# Designing a minibinder against an NTF2 domain-containing protein

The target was an NTF2 domain-containing protein from Acytosteliaceae, and the sequence used may be just one domain of it.

Target sequence: MFNITSTTSTNGKDKDKEEANFKKQMDNVYLTSQTAEAFVKDNYYNFLDNDRSKLLRLYKENSMVLWNGTELRGLEKIEGLYRELPPTVHKVECYDAQYILGTNQQVTSMMITVSGKVTLAGQVTHQFQQTLVLTKDPVNQNFYLGNDCMRLTSTCT

The site combined helices, strands and loops, including the target's N-terminal segment. The starting design was a 63-residue minibinder with two helices.

Starting sequence: MSFEKYTERQMQILLKISFAFNDYEYYIERYRRARSDEERREYARKARETWEEIKRLMRELAQ

Predicted structure:
């Protein structure tokens, strides 16, 4: 068991080696894939398709949505979007996730790119691409959607 | 191997762990490059605090 918090007279080499081993385990592709998959498949699109009141909880007043070319800033506008949007069924085909570094090389957000198909009102199916940026809220330490950019690619000129 | 679905709670915990790991690595690097004993002690403290938070979050994820 890796134990960085041992109070016994641990020298720096032993502590560094234990920490390095733990970091390798936590930084592997498996953990990154699990995090992105959980948000994309189990949270964002599940809420968008099945319970938009839960989707709205992912945003804050400083959030910005770019929905198929239309910019929506703040909760009132974003709520209006999802009130007017017809029922959706998303099929996610691909996704990728990447950390965004801020000053001092600390991670400030996670960028997730998604592509797939969406069926509107049970009738029309479009190809779509979407970029989601999860940002850490310094007040409550939870992540929220700071940016959300969706494009129906089948309608591009 | 199949993965279980992640709830909103579990997704938040995974994100917190991932970001805390990055902060931990930053503090360890600053500890190794510290130019004074005071600075070195401060970054060691921050790294230790971050590690305890990671362990707490891992236990919470397992619940």
């Amino acid at each position: 068991m890796f134990n960085i918090t041992s109070t016994t007279s641990t020298n720096g080499k032993d502590k560094d080696k234990e920490e390095a081993n733990f970091k390798k385990q936590m930084d592997n592709v498996y953990l990154t894939s699990q995090t992105a998959e959980a948000f994309v498949k189990d949270n964002y699109y599940n809420f968008l398709d099945n319970d938009r009141s839960k989707l709205l909880r992912l945003y804050k007043e400083n959030s910005m949505v770019l929905w198929n070319g239309t910019e929506l800033r703040g909760l009132e506008k974003i709520e209006g979007l999802y009130r007017e949007l017809p029922p959706t069924v998303h099929k996610v085909e691909c996704y990728d996730a990447q950390y965004i570094l801020g000053t001092n090389q600390q991670v400030t957000s996670m960028m997730i790119t998604v592509s797939g198909k969406v069926t509107l009102a049970g009738q029309v199916t479009h190809q779509f691409q979407q970029t989601l940026v999860l940002t850490k809220d310094p007040v409550n330490q939870n992540f929220y959607l700071g940016n959300d950019c969706m494009r129906l690619t089948s309608t591009c000129t | 191997m199949s993965f279980e679905k992640y709830t909103e709670r579990q997704m938040q915990i995974l994100l917190k762990i991932s970001f805390a790991f990055n902060d931990y690595e930053y503090y360890i690097e600053r500890y190794r490059r510290a130019r004074s004993d005071e600075e070195r002690r401060e970054y060691a403290r921050k790294a230790r605090e971050t590690w305890e938070e990671i362990k707490r979050l891992m236990r919470e994820l397992a619940q």

All structures and binding effects described here were computed, and none were measured. Each design was made by substituting binder residues in the best design so far.

## 1. Positions 15, 32 and 52

Leucine 15 to lysine, arginine 32 to alanine and glutamate 52 to lysine made predicted binding weaker. The first two sat in the binder's first helix and the third in its second. Neither this design nor its parent could be placed reliably on the target, so contacts could not explain the difference. The starting design was kept.

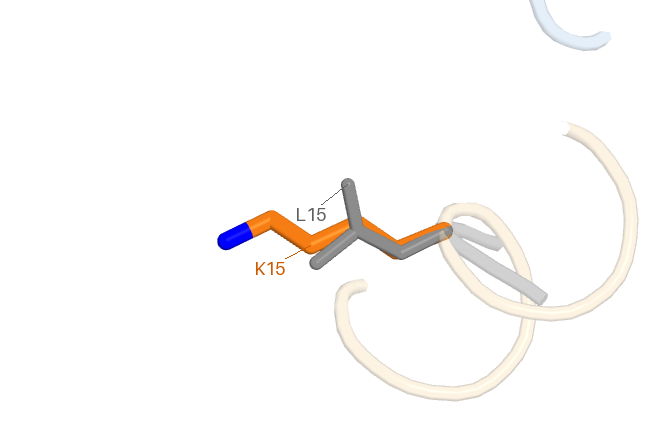
Leucine 15 to lysine, with the old binder laid onto the new pose, the old side chain gray and the new one orange; target residues, otherwise blue, were too distant to draw. These views use one predicted model apiece and draw its polar contacts as dashes; the description keeps to bonds found in a majority of the models.

## 2. Position 22

With asparagine 22 to glycine alone, the design was predicted to bind better. It now had a credible pose, with Gly22, in the first helix, grazing target Tyr99 and Val107. Glycine usually destabilizes a helix, but having no side chain probably let this helix approach the target closely. This became the best design so far.

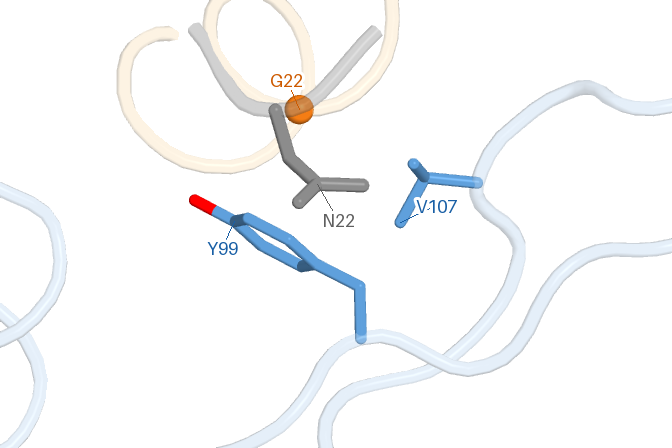
Asparagine 22 to glycine beside target Tyr99 and Val107, with the old binder laid onto the new pose.

## 3. Positions 14 and 32

Computed binding went up with leucine 14 to methionine and arginine 32 to glutamine, both in the first helix. Leu14 had only brushed target Thr35, whereas the longer, flexible methionine packed against it. Arg32 had lacked a steady partner, while the uncharged Gln32 rested on target Phe2. Either contact could have helped, and both substitutions were carried forward.

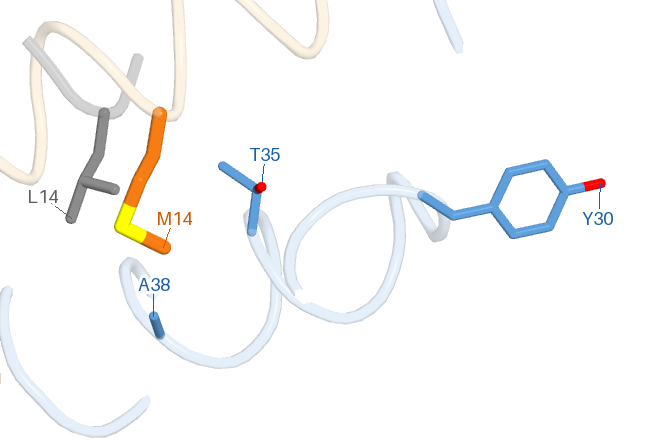
Leucine 14 to methionine near target Tyr30, Thr35 and Ala38.

## 4. Positions 12, 19 and 28

Glutamine 12 to leucine, phenylalanine 19 to leucine and isoleucine 28 to arginine gave far lower predicted affinity. In the parent's first helix, Gln12 had hydrogen-bonded to the backbone of target Phe143. Phe19 had nestled against target Val107, Ser109, Met110 and Phe143, and Ile28 against target Phe2.

The new design had no reliable pose and was dropped. Removing a hydrogen-bonding amide, shrinking an aromatic residue and putting charge into a hydrophobic contact were all plausible causes.

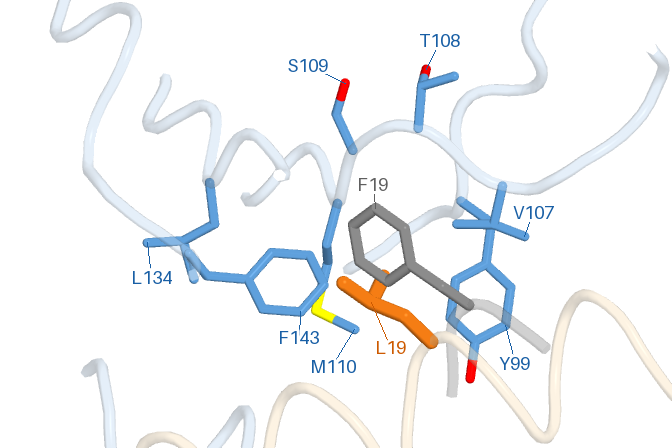
Phenylalanine 19 to leucine among target residues including Val107, Met110, Leu134 and Phe143.

## 5. Positions 12 and 22

Glutamine 12 to valine with glycine 22 to glutamate left the design far less likely to bind, by the model. No dependable pose remained. Valine's side chain could not replace the hydrogen bond to target Phe143, and glutamate probably crowded target Tyr99 and Val107 with both bulk and charge. Neither substitution was kept.

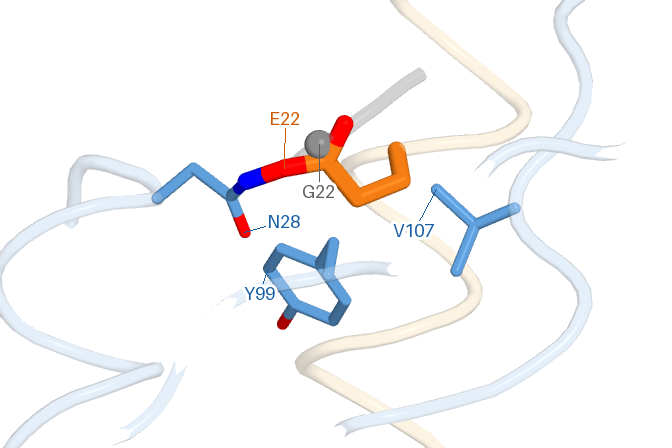
Glycine 22 to glutamate near target Asn28, Tyr99 and Val107.

## 6. Positions 8, 11 and 32

After glutamate 8 to methionine, methionine 11 to leucine and glutamine 32 to threonine, predicted binding was far weaker. From the first helix, Glu8 had formed a salt bridge with target Arg57, Met11 had lain against target Ala38, Phe39 and Asn43, and Gln32 had reached target Phe2. The new design's placement was uncertain, perhaps because the charge pair was gone or the shorter, branched side chains fitted poorly. It was set aside.

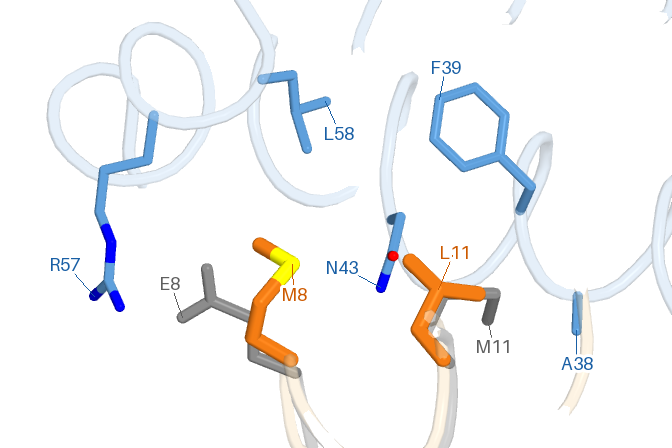
Methionine 11 to leucine and glutamate 8 to methionine, laid onto the earlier pose near target Ala38, Phe39, Asn43 and Arg57.

## 7. Positions 12, 14 and 22

Glutamine 12 to asparagine, methionine 14 to leucine and glycine 22 to alanine sent computed binding down. Asn12 kept the backbone hydrogen bond to target Phe143 and added a bond to target Asn142. Ala22 packed against target Tyr99, but Leu14 only skimmed target Thr35.

Farther away, binder Phe3 changed partners and binder Glu4 lost its contacts with target Phe47 and Lys54. This suggested a shift in how the helix sat, though no single cause was isolated. The design was dropped.

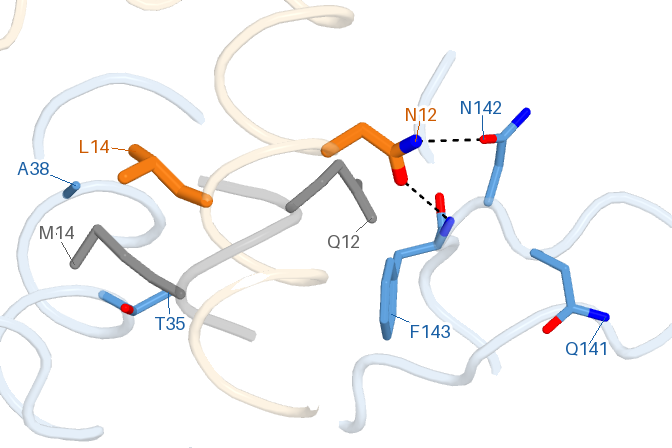
Glutamine 12 to asparagine and methionine 14 to leucine near target Thr35, Asn142 and Phe143.

## 8. Positions 23, 26 and 48

Predicted affinity was higher with aspartate 23 to threonine, tyrosine 26 to serine and arginine 48 to glutamate. In the first helix, Thr23 preserved the packing against target Gln106 and the hydrogen bond to the backbone of target Val107. Ser26 added a hydrogen bond to the backbone of target Gln105, against which binder Tyr27 and Arg30 now also packed.

The small serine may have let this target loop settle closer. In the second helix, Glu48 touched target Ile4 as arginine had. All three substitutions were carried forward.

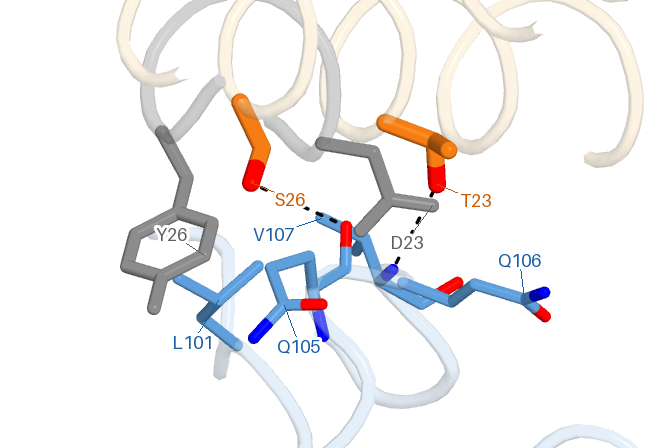
Aspartate 23 to threonine and tyrosine 26 to serine beside target Gln105, Gln106 and Val107.

## 9. Positions 24, 25 and 51

The design with tyrosine 24 to isoleucine, glutamate 25 to threonine and tryptophan 51 to valine was predicted to bind worse. Ile24 lost tyrosine's contact with target Ile4, and the shorter Thr25 lost glutamate's hydrogen bond to target Asn28. Position 51 had no steady contact either way, but binder Met14, Ser18 and Phe21 each lost one. All three new residues were beta-branched, which may also have destabilized the helices. None was kept.

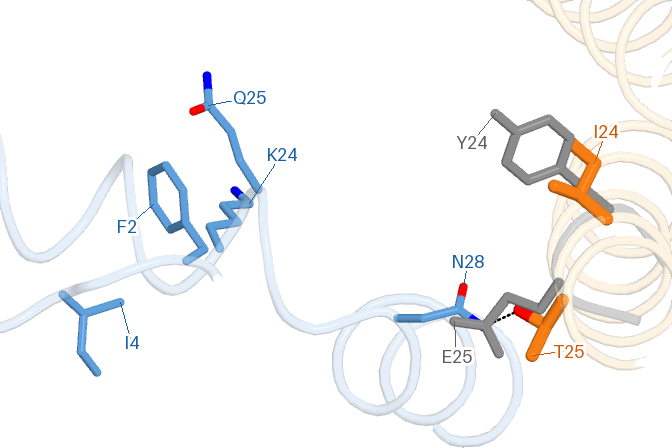
Glutamate 25 to threonine and tyrosine 24 to isoleucine near target Phe2, Ile4 and Asn28.

## 10. Position 24

Tyrosine 24 to threonine left predicted binding about the same. Target Ile4 lost its packing with this position and with binder Ile28, Ala47 and Glu48, so those contacts seemed dispensable. By inference, the decline in design 9 more likely came from position 25 or 51. The best design so far kept its tyrosine.

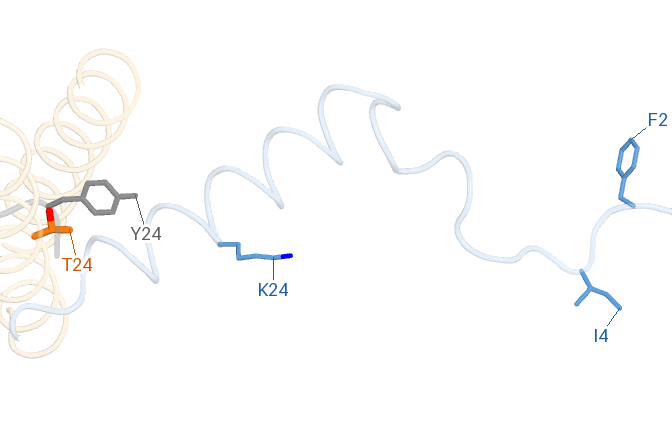
Tyrosine 24 to threonine near target Phe2, Ile4 and Lys24.

## 11. Positions 18, 37 and 43

Serine 18 to leucine, aspartate 37 to arginine and tyrosine 43 to tryptophan made the design more likely to bind, by the model. Midway along the first helix, Leu18 gave up serine's side-chain hydrogen bonds to target Thr32 and Tyr99 but kept the backbone bond to the latter. It packed against both, and against target Thr35 and Met110, suggesting that this hollow suited a nonpolar filling.

In the second helix, the larger Trp43 turned a glancing contact with target Gln105 into packing, while position 37 still had no steady partner. All three substitutions were retained.

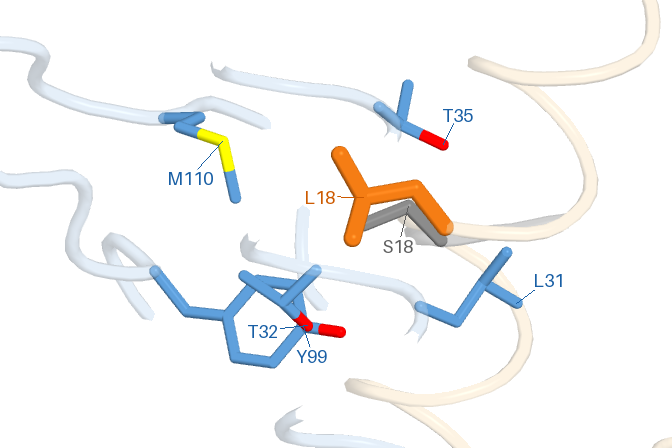
Serine 18 to leucine among target Leu31, Thr32, Thr35, Tyr99 and Met110.

## 12. Positions 30, 55 and 58

With arginine 30 to glutamine, lysine 55 to glutamate and methionine 58 to arginine, predicted binding was stronger. Gln30 maintained arginine's packing and hydrogen bond with target Gln105. The other two positions, late in the second helix, had lacked steady contacts. Now Glu55 brushed target Lys24 and Asn28, and the long, polar Arg58 hydrogen-bonded to that asparagine.

Binder Phe21 also gained packing with target Val29, as did binder Tyr24 and Ile28 with target Phe2. This broader interface probably helped, and the design became the best so far.

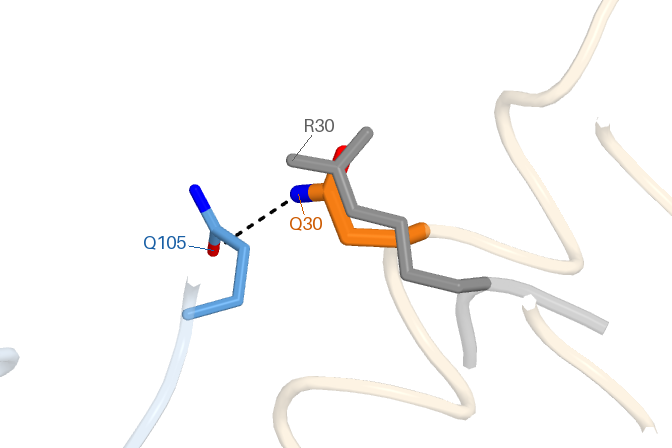
Arginine 30 to glutamine beside target Gln105.

## 13. Positions 15, 19 and 47

Leucine 15 to tyrosine, phenylalanine 19 to leucine and alanine 47 to serine lowered predicted affinity. Tyr15 kept leucine's contacts with target Thr35 and Phe143, reached target Phe39 and Leu134, and hydrogen-bonded to target Asn43. Leu19 lost target Leu134 but gained target Tyr99. Position 47 remained unengaged, while binder Tyr24 and Ile28 lost target Phe2.

These mixed changes did not clearly explain the result. Both designs with Leu19 fared worse, which hinted that the aromatic ring mattered. The design was dropped.

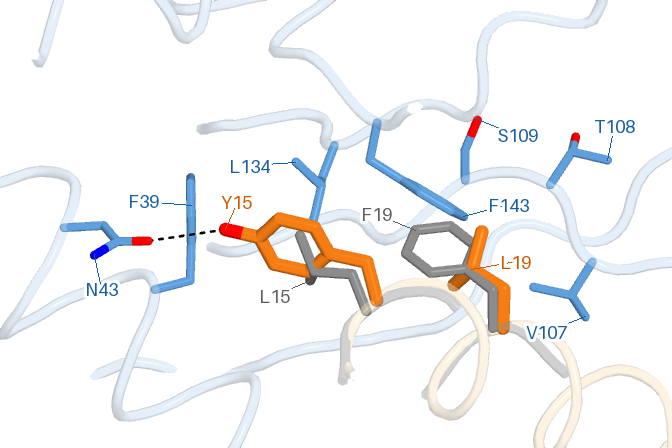
Phenylalanine 19 to leucine and leucine 15 to tyrosine near target Phe39, Asn43, Val107, Leu134 and Phe143.

## 14. Positions 14, 18 and 48

Methionine 14 to phenylalanine, leucine 18 to aspartate and glutamate 48 to valine sent computed binding sharply down. Asp18 hydrogen-bonded to target Thr32 and Tyr99 but lost target Met110, and those bonds probably could not repay the cost of burying a charge. Phe14 made only slight contact with target Thr35, which may have added to the loss. Val48 grazed target Ile4 instead of target Met1. None was kept.

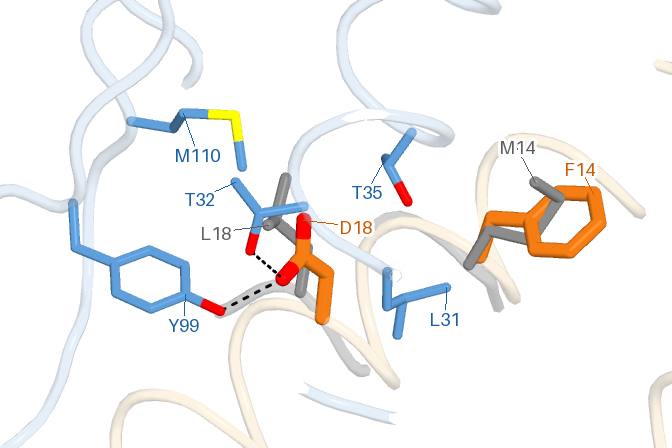
Leucine 18 to aspartate and methionine 14 to phenylalanine near target Thr32, Thr35, Tyr99 and Met110.

## 15. Positions 4, 14 and 44

Glutamate 4 to glycine, methionine 14 to leucine and alanine 44 to glycine left predicted affinity essentially unchanged. Gly4, in the binder's opening loop, gave up the salt bridge to target Lys54 and the packing with target Phe47. Gly44 loosened the contact with target Ile4. This time Leu14 packed against target Leu31 and Thr35, so its fit apparently depended on its neighbors. The losses were either minor or offset, and the best design so far stood.

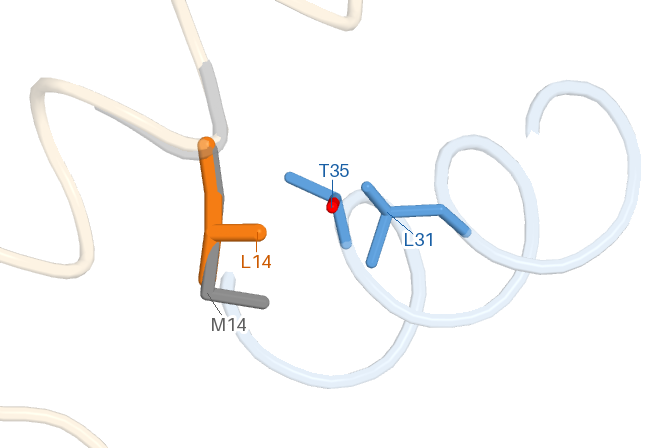
Methionine 14 to leucine beside target Leu31 and Thr35.

## 16. Positions 47 and 48

With alanine 47 to valine and glutamate 48 to asparagine, the design was predicted to bind about equally well. Val47 gained a hydrophobic contact with target Phe2, while Asn48 lost a faint one with target Met1. This part of the second helix seemed to contribute little, and neither substitution was adopted.

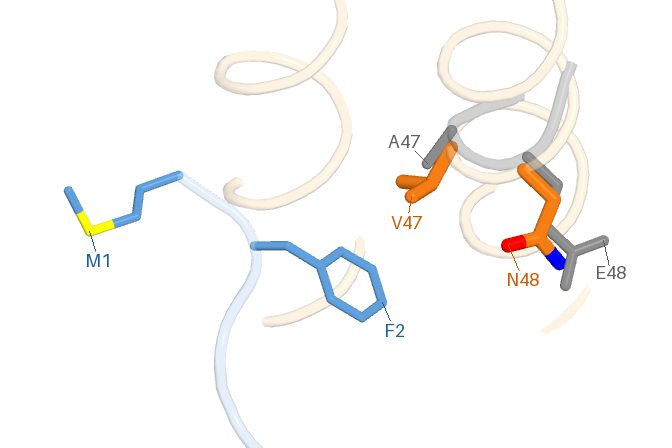
Alanine 47 to valine and glutamate 48 to asparagine near target Met1 and Phe2.

## 17. Positions 1, 48 and 52

Methionine 1 to isoleucine, glutamate 48 to valine and glutamate 52 to arginine hardly moved computed binding. Binder Ile1 grazed target Asn50 as methionine had, and the other two positions lost light contacts with target Met1. Such peripheral sites appeared tolerant even of changes in charge. The substitutions were not kept.

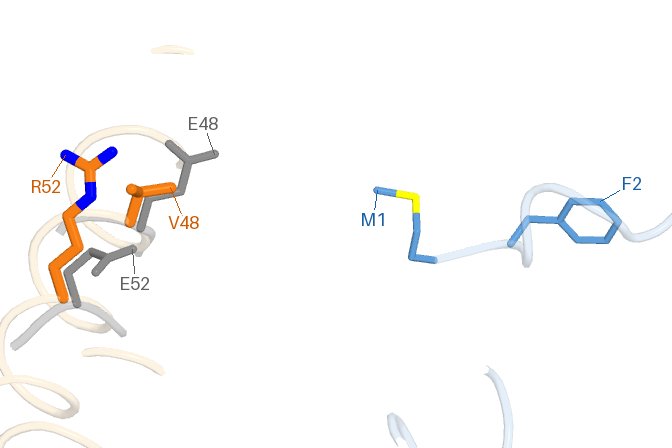
Glutamate 48 to valine and glutamate 52 to arginine near target Met1 and Phe2.

## What the predictions favored

Design 12 was the best overall, with far stronger predicted binding than the start and a confidently modelled interface. It combined the substitutions of designs 2, 3, 8, 11 and 12.

Final sequence: MSFEKYTERQMQIMLKILFAFGTYESYIEQYQRARSREERREWARKAEETWEEIERLRRELAQ

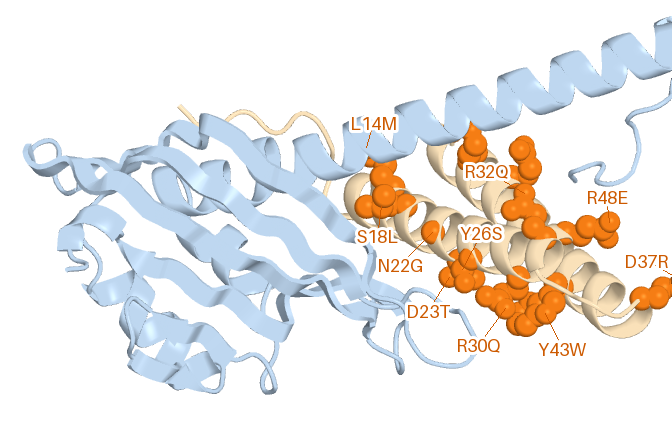
The final complex, with the target pale blue, the binder pale orange and side chains that differ from the start as orange spheres.

The predictions favored a first helix with a nonpolar face: Met11, methionine or leucine at 14, Leu15, Leu18 and Phe19. These covered the target's helical Thr35 and Phe39 and its strand residues Tyr99, Met110 and Phe143. Glycine at binder position 22, the only gain traced to a single substitution, appeared to allow a close approach.

Polar side chains were favored around this face. Binder Glu8 paired with target Arg57, and binder Gln12 with the backbone of target Phe143. Binder Thr23, Ser26 and Gln30 hydrogen-bonded to the target loop from Gln105 to Val107. From the second helix, Trp43 packed against that loop and Arg58 reached target Asn28. Contacts with the target's N-terminus seemed to matter less.

The choices to avoid, inferred mostly from combined substitutions, were a charge at binder position 18, any side chain at 22, a smaller residue in place of Phe19, and nonpolar replacements for Glu8 or Gln12.